Researcher: The target is a bacterial ABM domain-containing protein, or possibly one domain of it: MIVRIVRLTLKQEHLAAFERLFESHHDAIESQPGCRGVELLTDPAHRCVRATLSRWDAESYLNAYRSSALFGEIWPETKAMFDAPPTVWTYEVGEAR

The starting design is a 63-residue minibinder: QKYGIDWKNSKLSAAQLQALYEEAIRTGDKELAQDVIDYIEDNAGYPPSLTEKMWAELKKVLQ

Here is the predicted structure of the unmutated complex.
């Protein structure tokens, strides 16, 4: 299972609009093949930061979503809100005992 | 000459990204500046210490 974190620094005037954009697409993203969930996160220390945490059965499903028409609708609108370039992390769930 | 780059399928090294950034700044080429901005935003695996200044300076080229 893959965990993907996308950290965004947004212009203050776009915070509410971004939250609405995420809410309006949340169910569609969770309906993508191999998606196990997507959550919106805030950073208590940085009020203009919003992050998404998504879970996928495998990286191939994440890559398919990132190439999808759905992502192609969401991402350009999201990019218009940026106050800094995004940062991403992709992790595989460990087998630690 | 659009620099021979397939922006959607390329995985640029840090040095390649730096060179394209410098060319956009040097020339004021708005199309190249926008392409580098889009690449940075679509390929966010680079350290923020590398890309934050590039992104901010390229945005000024577009103004």

How does it sit?

Modeller: The structures and effects on binding are all computed estimates, untested by experiment. On the binder's second helix, Asp38 and Asp42 form salt bridges with target Lys79, and Asp42 also hydrogen-bonds to target Trp75 and the backbone at Arg66. Binder Glu41 lies against target Lys79, Phe82 and Pro86, while Ala44, in the following loop, meets target Pro86, Thr87 and Val88. From the binder's third helix, Glu52 touches target Pro85 and Trp55 covers the target loop from Phe82 to Pro85.

Researcher: That is our first template. Does substituting Glu41Lys weaken binding, as my colleague thinks?

Modeller: The prediction agrees with your colleague. Lys41 still touches target Lys79 and Phe82 but leaves Pro86. The binder's Asp38 loses its salt bridge and Asp42 its bond to target Arg66, despite new contacts elsewhere. A positive charge beside target Lys79 probably unsettles this acidic patch.

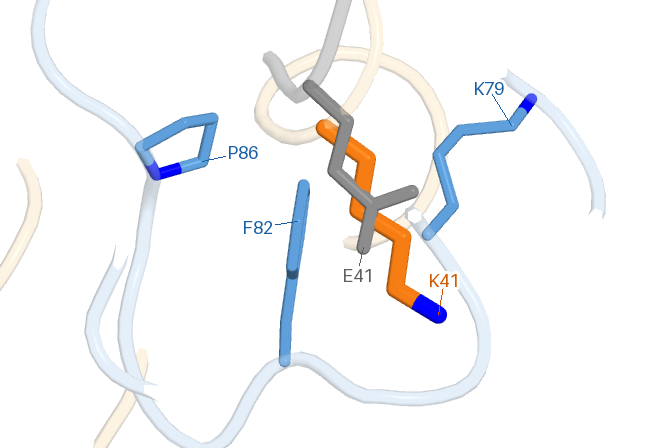
Glu41Lys near target Lys79, Phe82 and Pro86, with the old side chain gray, the new one orange and target residues blue. Throughout, dashed lines are the polar contacts of just the one model drawn; a bond that most other predictions lack is treated as absent in the text.

Researcher: With Glu41Lys and Met54Ile together, is binding tightened or loosened?

Modeller: Loosened, in the model. Neither side chain at binder position 54, on the third helix, makes steady target contact. The previous round's losses recur, and binder Ala44 also leaves target Thr87.

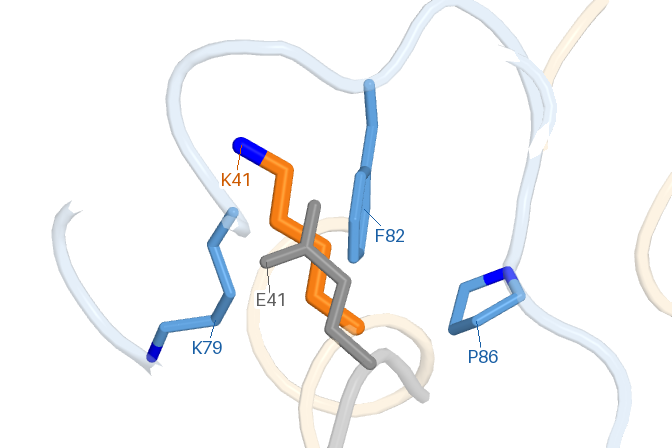
Glu41Lys with target Lys79, Phe82 and Pro86.

Researcher: Does a variant with Asp42Val and Trp55Val hold on more tightly?

Modeller: No, its predicted grip is far looser, and it cannot be placed reliably. Valine can neither make Asp42's salt bridge nor span the loop as Trp55 does, but this round cannot divide the blame.

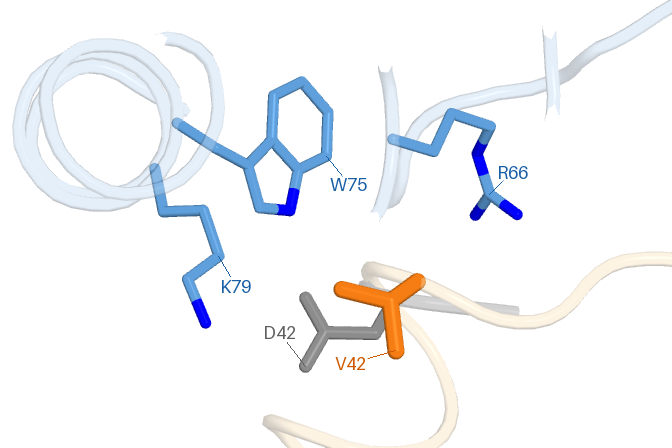
Asp42Val laid onto the earlier design's pose, with target Arg66, Trp75 and Lys79.

Researcher: Would Glu22Asp with Thr51Ile outcompete the template?

Modeller: It is predicted to lose. Binder position 22, on the first helix, has no steady target contact either way. On the third helix, Ile51 rests against target Pro85, which threonine only grazes, but binder Ala44 loses target Pro86 and Thr87. That may be a poor trade, though neither substitution is isolated.

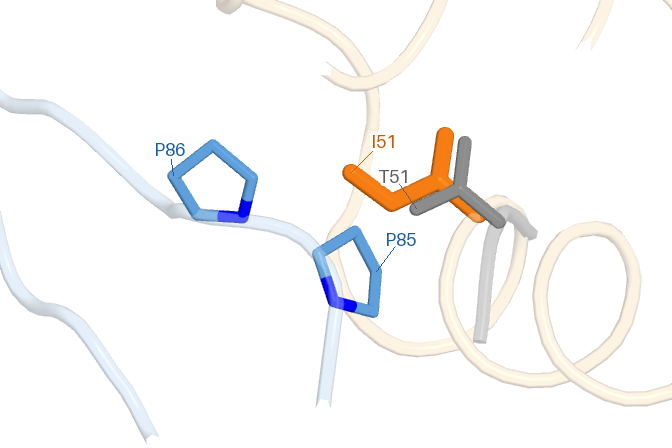
Thr51Ile with target Pro85 and Pro86.

Researcher: My colleague expects Gly45Glu to bind more poorly. What is your opinion?

Modeller: It is predicted to bind more strongly. Glycine in this binder loop only brushes target Val88. Glutamate lies against it and forms a salt bridge with target Arg4, while binder Pro48 gains contact with target Thr87. Reaching that positive charge plausibly explains the gain. This becomes the template.

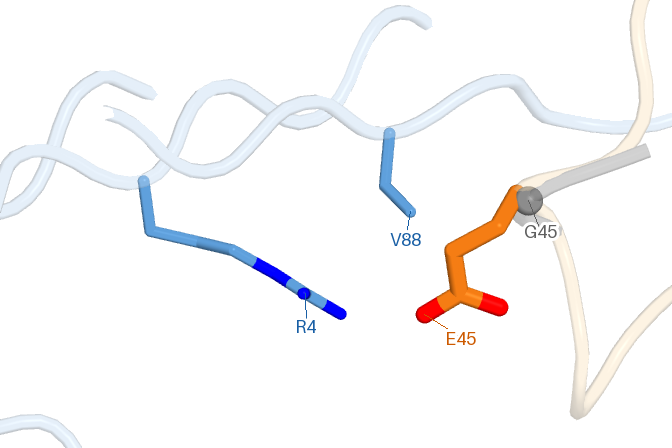
Gly45Glu with target Arg4 and Val88.

Researcher: On that template, do Glu41Lys and Glu52Val tighten or loosen binding?

Modeller: They loosen it, by the look of the model. Val52 touches target Pro85 as glutamate does. Lys41 again leaves target Pro86, and the binder loses both Asp42's bond to Arg66 and Glu45's new bridge to Arg4.

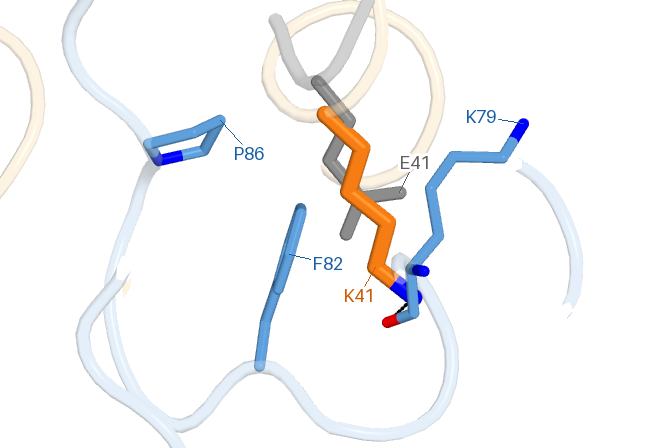
Glu41Lys beside target Lys79, Phe82 and Pro86.

Researcher: Does Glu41Lys alone give this template a tighter hold?

Modeller: No, the computed grip loosens. The same contacts disappear, so Glu52Val is not needed for those losses. Added contacts from binder Ile40 and Thr51 to target Pro85 apparently cannot compensate.

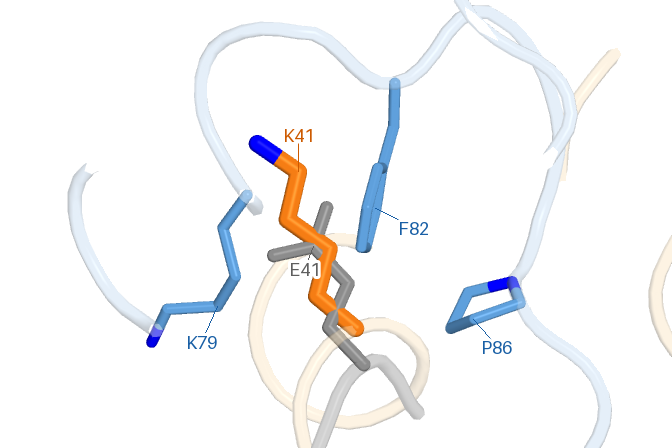
Glu41Lys and the target's Lys79, Phe82 and Pro86.

Researcher: Would Tyr39Phe with Glu41Lys outcompete the template?

Modeller: It is expected to lose by a wide margin. Beyond the Lys41 losses, a backbone-to-backbone hydrogen bond that the template makes between binder Ala44 and target Val88 disappears. Binder position 39, on the second helix, makes no steady target contact, so removing its hydroxyl may add an indirect cost.

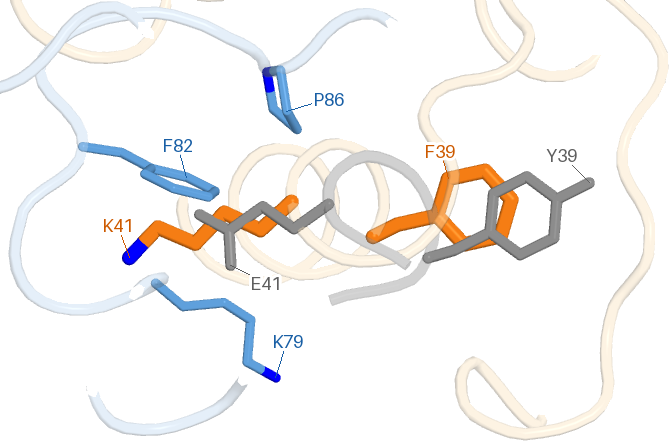
Glu41Lys and Tyr39Phe with target Lys79, Phe82 and Pro86.

Researcher: Is my colleague right that Ala44Gly with Val61Leu binds more poorly?

Modeller: No, predicted binding is comparable, and the template stays. Gly44 gives up alanine's packing against target Pro86, Thr87 and Val88 but keeps the backbone bond. Binder Ile40 gains target Pro85, while Glu41 loses Pro86 and Pro48 loses Thr87. Binder position 61, late in the third helix, has no steady target contact either way.

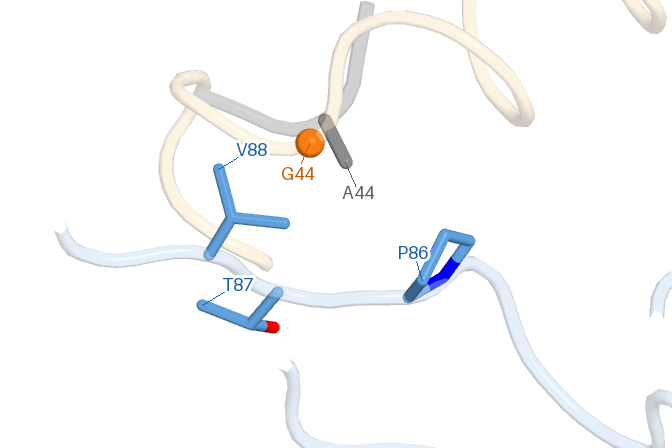
Ala44Gly with target Pro86, Thr87 and Val88.

Researcher: And with Gln1Asn and Ala44Gly, is binding tightened or loosened?

Modeller: Tightened, according to the prediction, and both substitutions enter the template. Gly44 again keeps only its backbone bond, binder Ile40 gains target Pro85, and Glu41 loses Pro86. Neither residue at the binder's first position contacts the target steadily. The contacts do not clearly explain why this pair beats the previous one, so neither substitution gets sole credit.

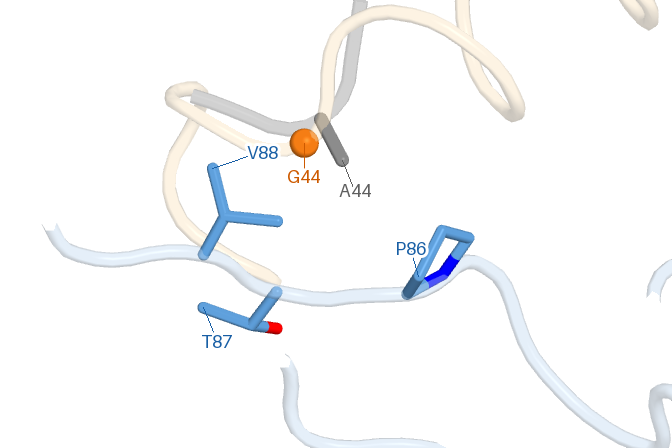
Ala44Gly beside target Pro86, Thr87 and Val88.

Researcher: Does Ile40Ala hold on more tightly?

Modeller: No, the modelled grip is much looser. Ile40, on the binder's second helix, rests against target Pro85, and alanine loses that contact. The proline ring seems to want a larger nonpolar partner, though isoleucine may also support the binder's fold.

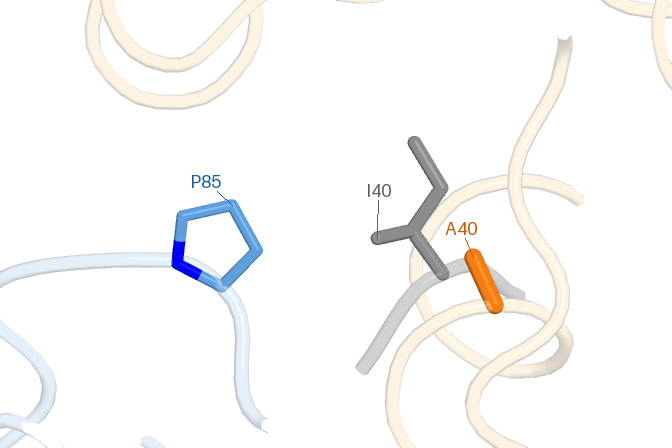
Ile40Ala with target Pro85.

Researcher: Would Asp42Val by itself outcompete the template?

Modeller: It is predicted to lose badly, with no dependable bound arrangement. Aspartate links target Arg66, Trp75 and Lys79, whereas valine has no charge or side-chain hydrogen bonding to offer. That suggests Asp42 is a polar anchor.

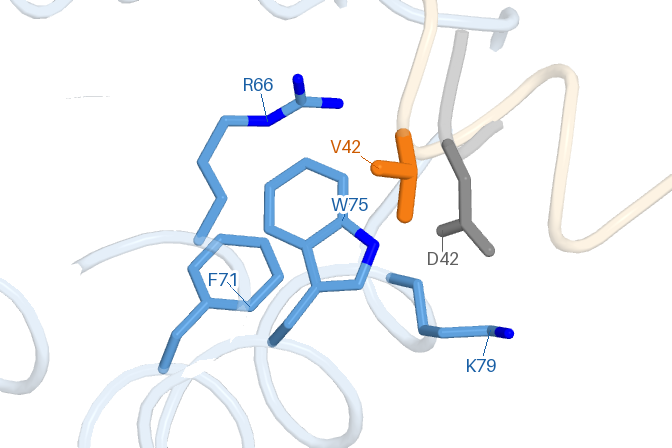
Asp42Val with target Arg66, Phe71, Trp75 and Lys79.

Researcher: My colleague suspects Gly44Phe with Glu45Ile weakens binding. Do you agree?

Modeller: Yes, the predicted weakening is large. Phe44 touches target Trp75, Pro86 and Val88 but loses the backbone bond. Ile45 keeps neither the Arg4 bridge nor the Val88 contact, and binder Ile40 leaves target Pro85. Added nonpolar bulk seems a poor replacement for these interactions, though the two effects cannot be separated.

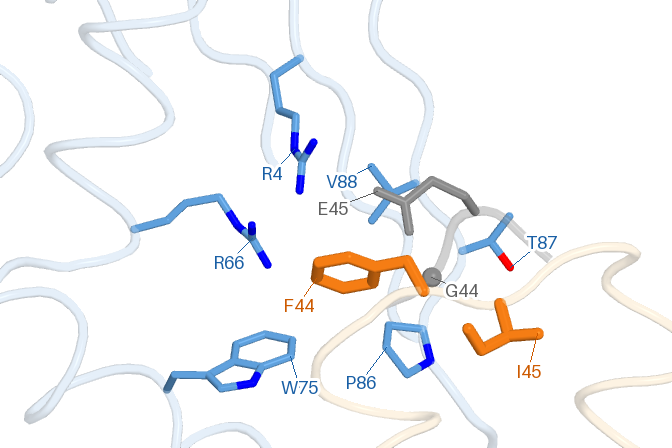
Gly44Phe and Glu45Ile with target Arg4, Arg66, Trp75, Pro86, Thr87 and Val88.

Researcher: Do Glu41Tyr and Glu45Asp tighten or loosen binding?

Modeller: The model has it loosened. Tyr41 keeps target Lys79 and Phe82 and adds Pro85, but binder Glu52 loses Pro85 and Trp55 loses Phe82. Asp45 hardly reaches target Val88 and misses the Arg4 bridge, probably because it is one carbon shorter. Either substitution could contribute.

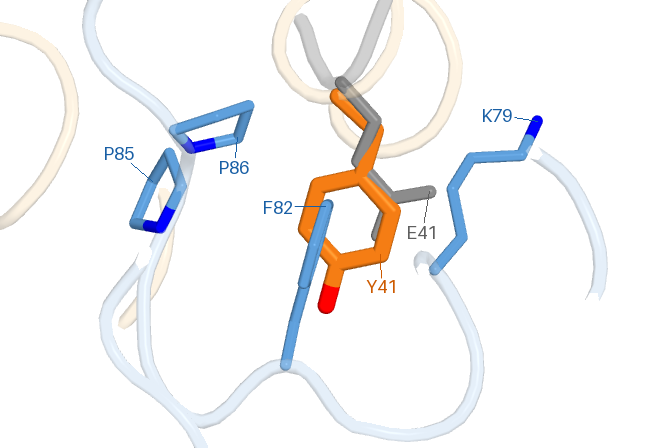
Glu41Tyr with target Lys79, Phe82, Pro85 and Pro86.

Researcher: Does Trp55Tyr hold the target more tightly?

Modeller: No, its predicted hold is looser. Tyrosine keeps target Ala84 and Pro85 but gives up Phe82 and Asp83, although binder Thr51 gains Pro85. One ring apparently covers too little of the loop that tryptophan's two rings span.

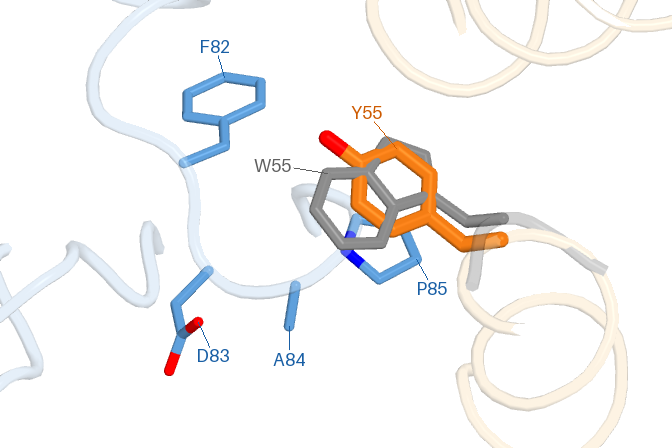
Trp55Tyr with target Phe82, Asp83, Ala84 and Pro85.

Researcher: Would Gly44Ala with Trp55Tyr outcompete the template?

Modeller: It is expected to fall far behind. Tyr55 loses the same contacts. Ala44 regains its packing against target Pro86, Thr87 and Val88, but binder Ile40 leaves Pro85 and Glu45 loses its bridge to Arg4. Since this fares worse than Trp55Tyr alone, the methyl group may shift its neighbours unfavorably in this setting.

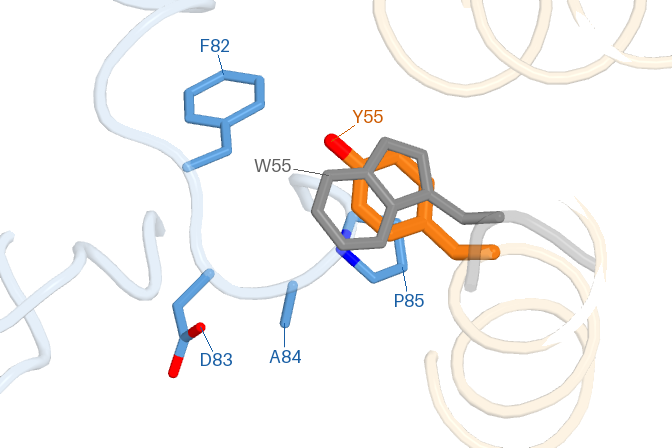
Trp55Tyr beside target Phe82, Asp83, Ala84 and Pro85.

Researcher: Which design is best overall?

Modeller: The one carrying Gln1Asn, Ala44Gly and Gly45Glu. It is predicted to bind far better than the start, and its interface is modelled with confidence: NKYGIDWKNSKLSAAQLQALYEEAIRTGDKELAQDVIDYIEDNGEYPPSLTEKMWAELKKVLQ

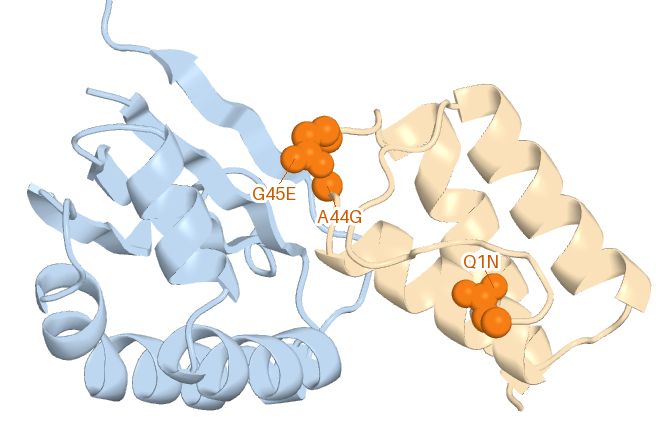
The whole final complex, with the target pale blue, the binder pale orange and side chains that differ from the start as orange spheres.

Researcher: What does this target want from a binder?

Modeller: The predictions favor acidic side chains facing its basic ones: Asp42 for target Lys79, with hydrogen bonds to Trp75 and Arg66, and Glu45, long enough to reach target Arg4. Binder position 41 does best as glutamate among the residues tried. For the target loop from Phe82 to Pro85, they favor Trp55's broad ring system, with Ile40 against the proline. Binder position 44 seems best kept small, with its backbone bonded to target Val88. They argue against lysine at 41, valine at 42, smaller side chains at 40 or 55, and a bulky nonpolar pair at 44 and 45.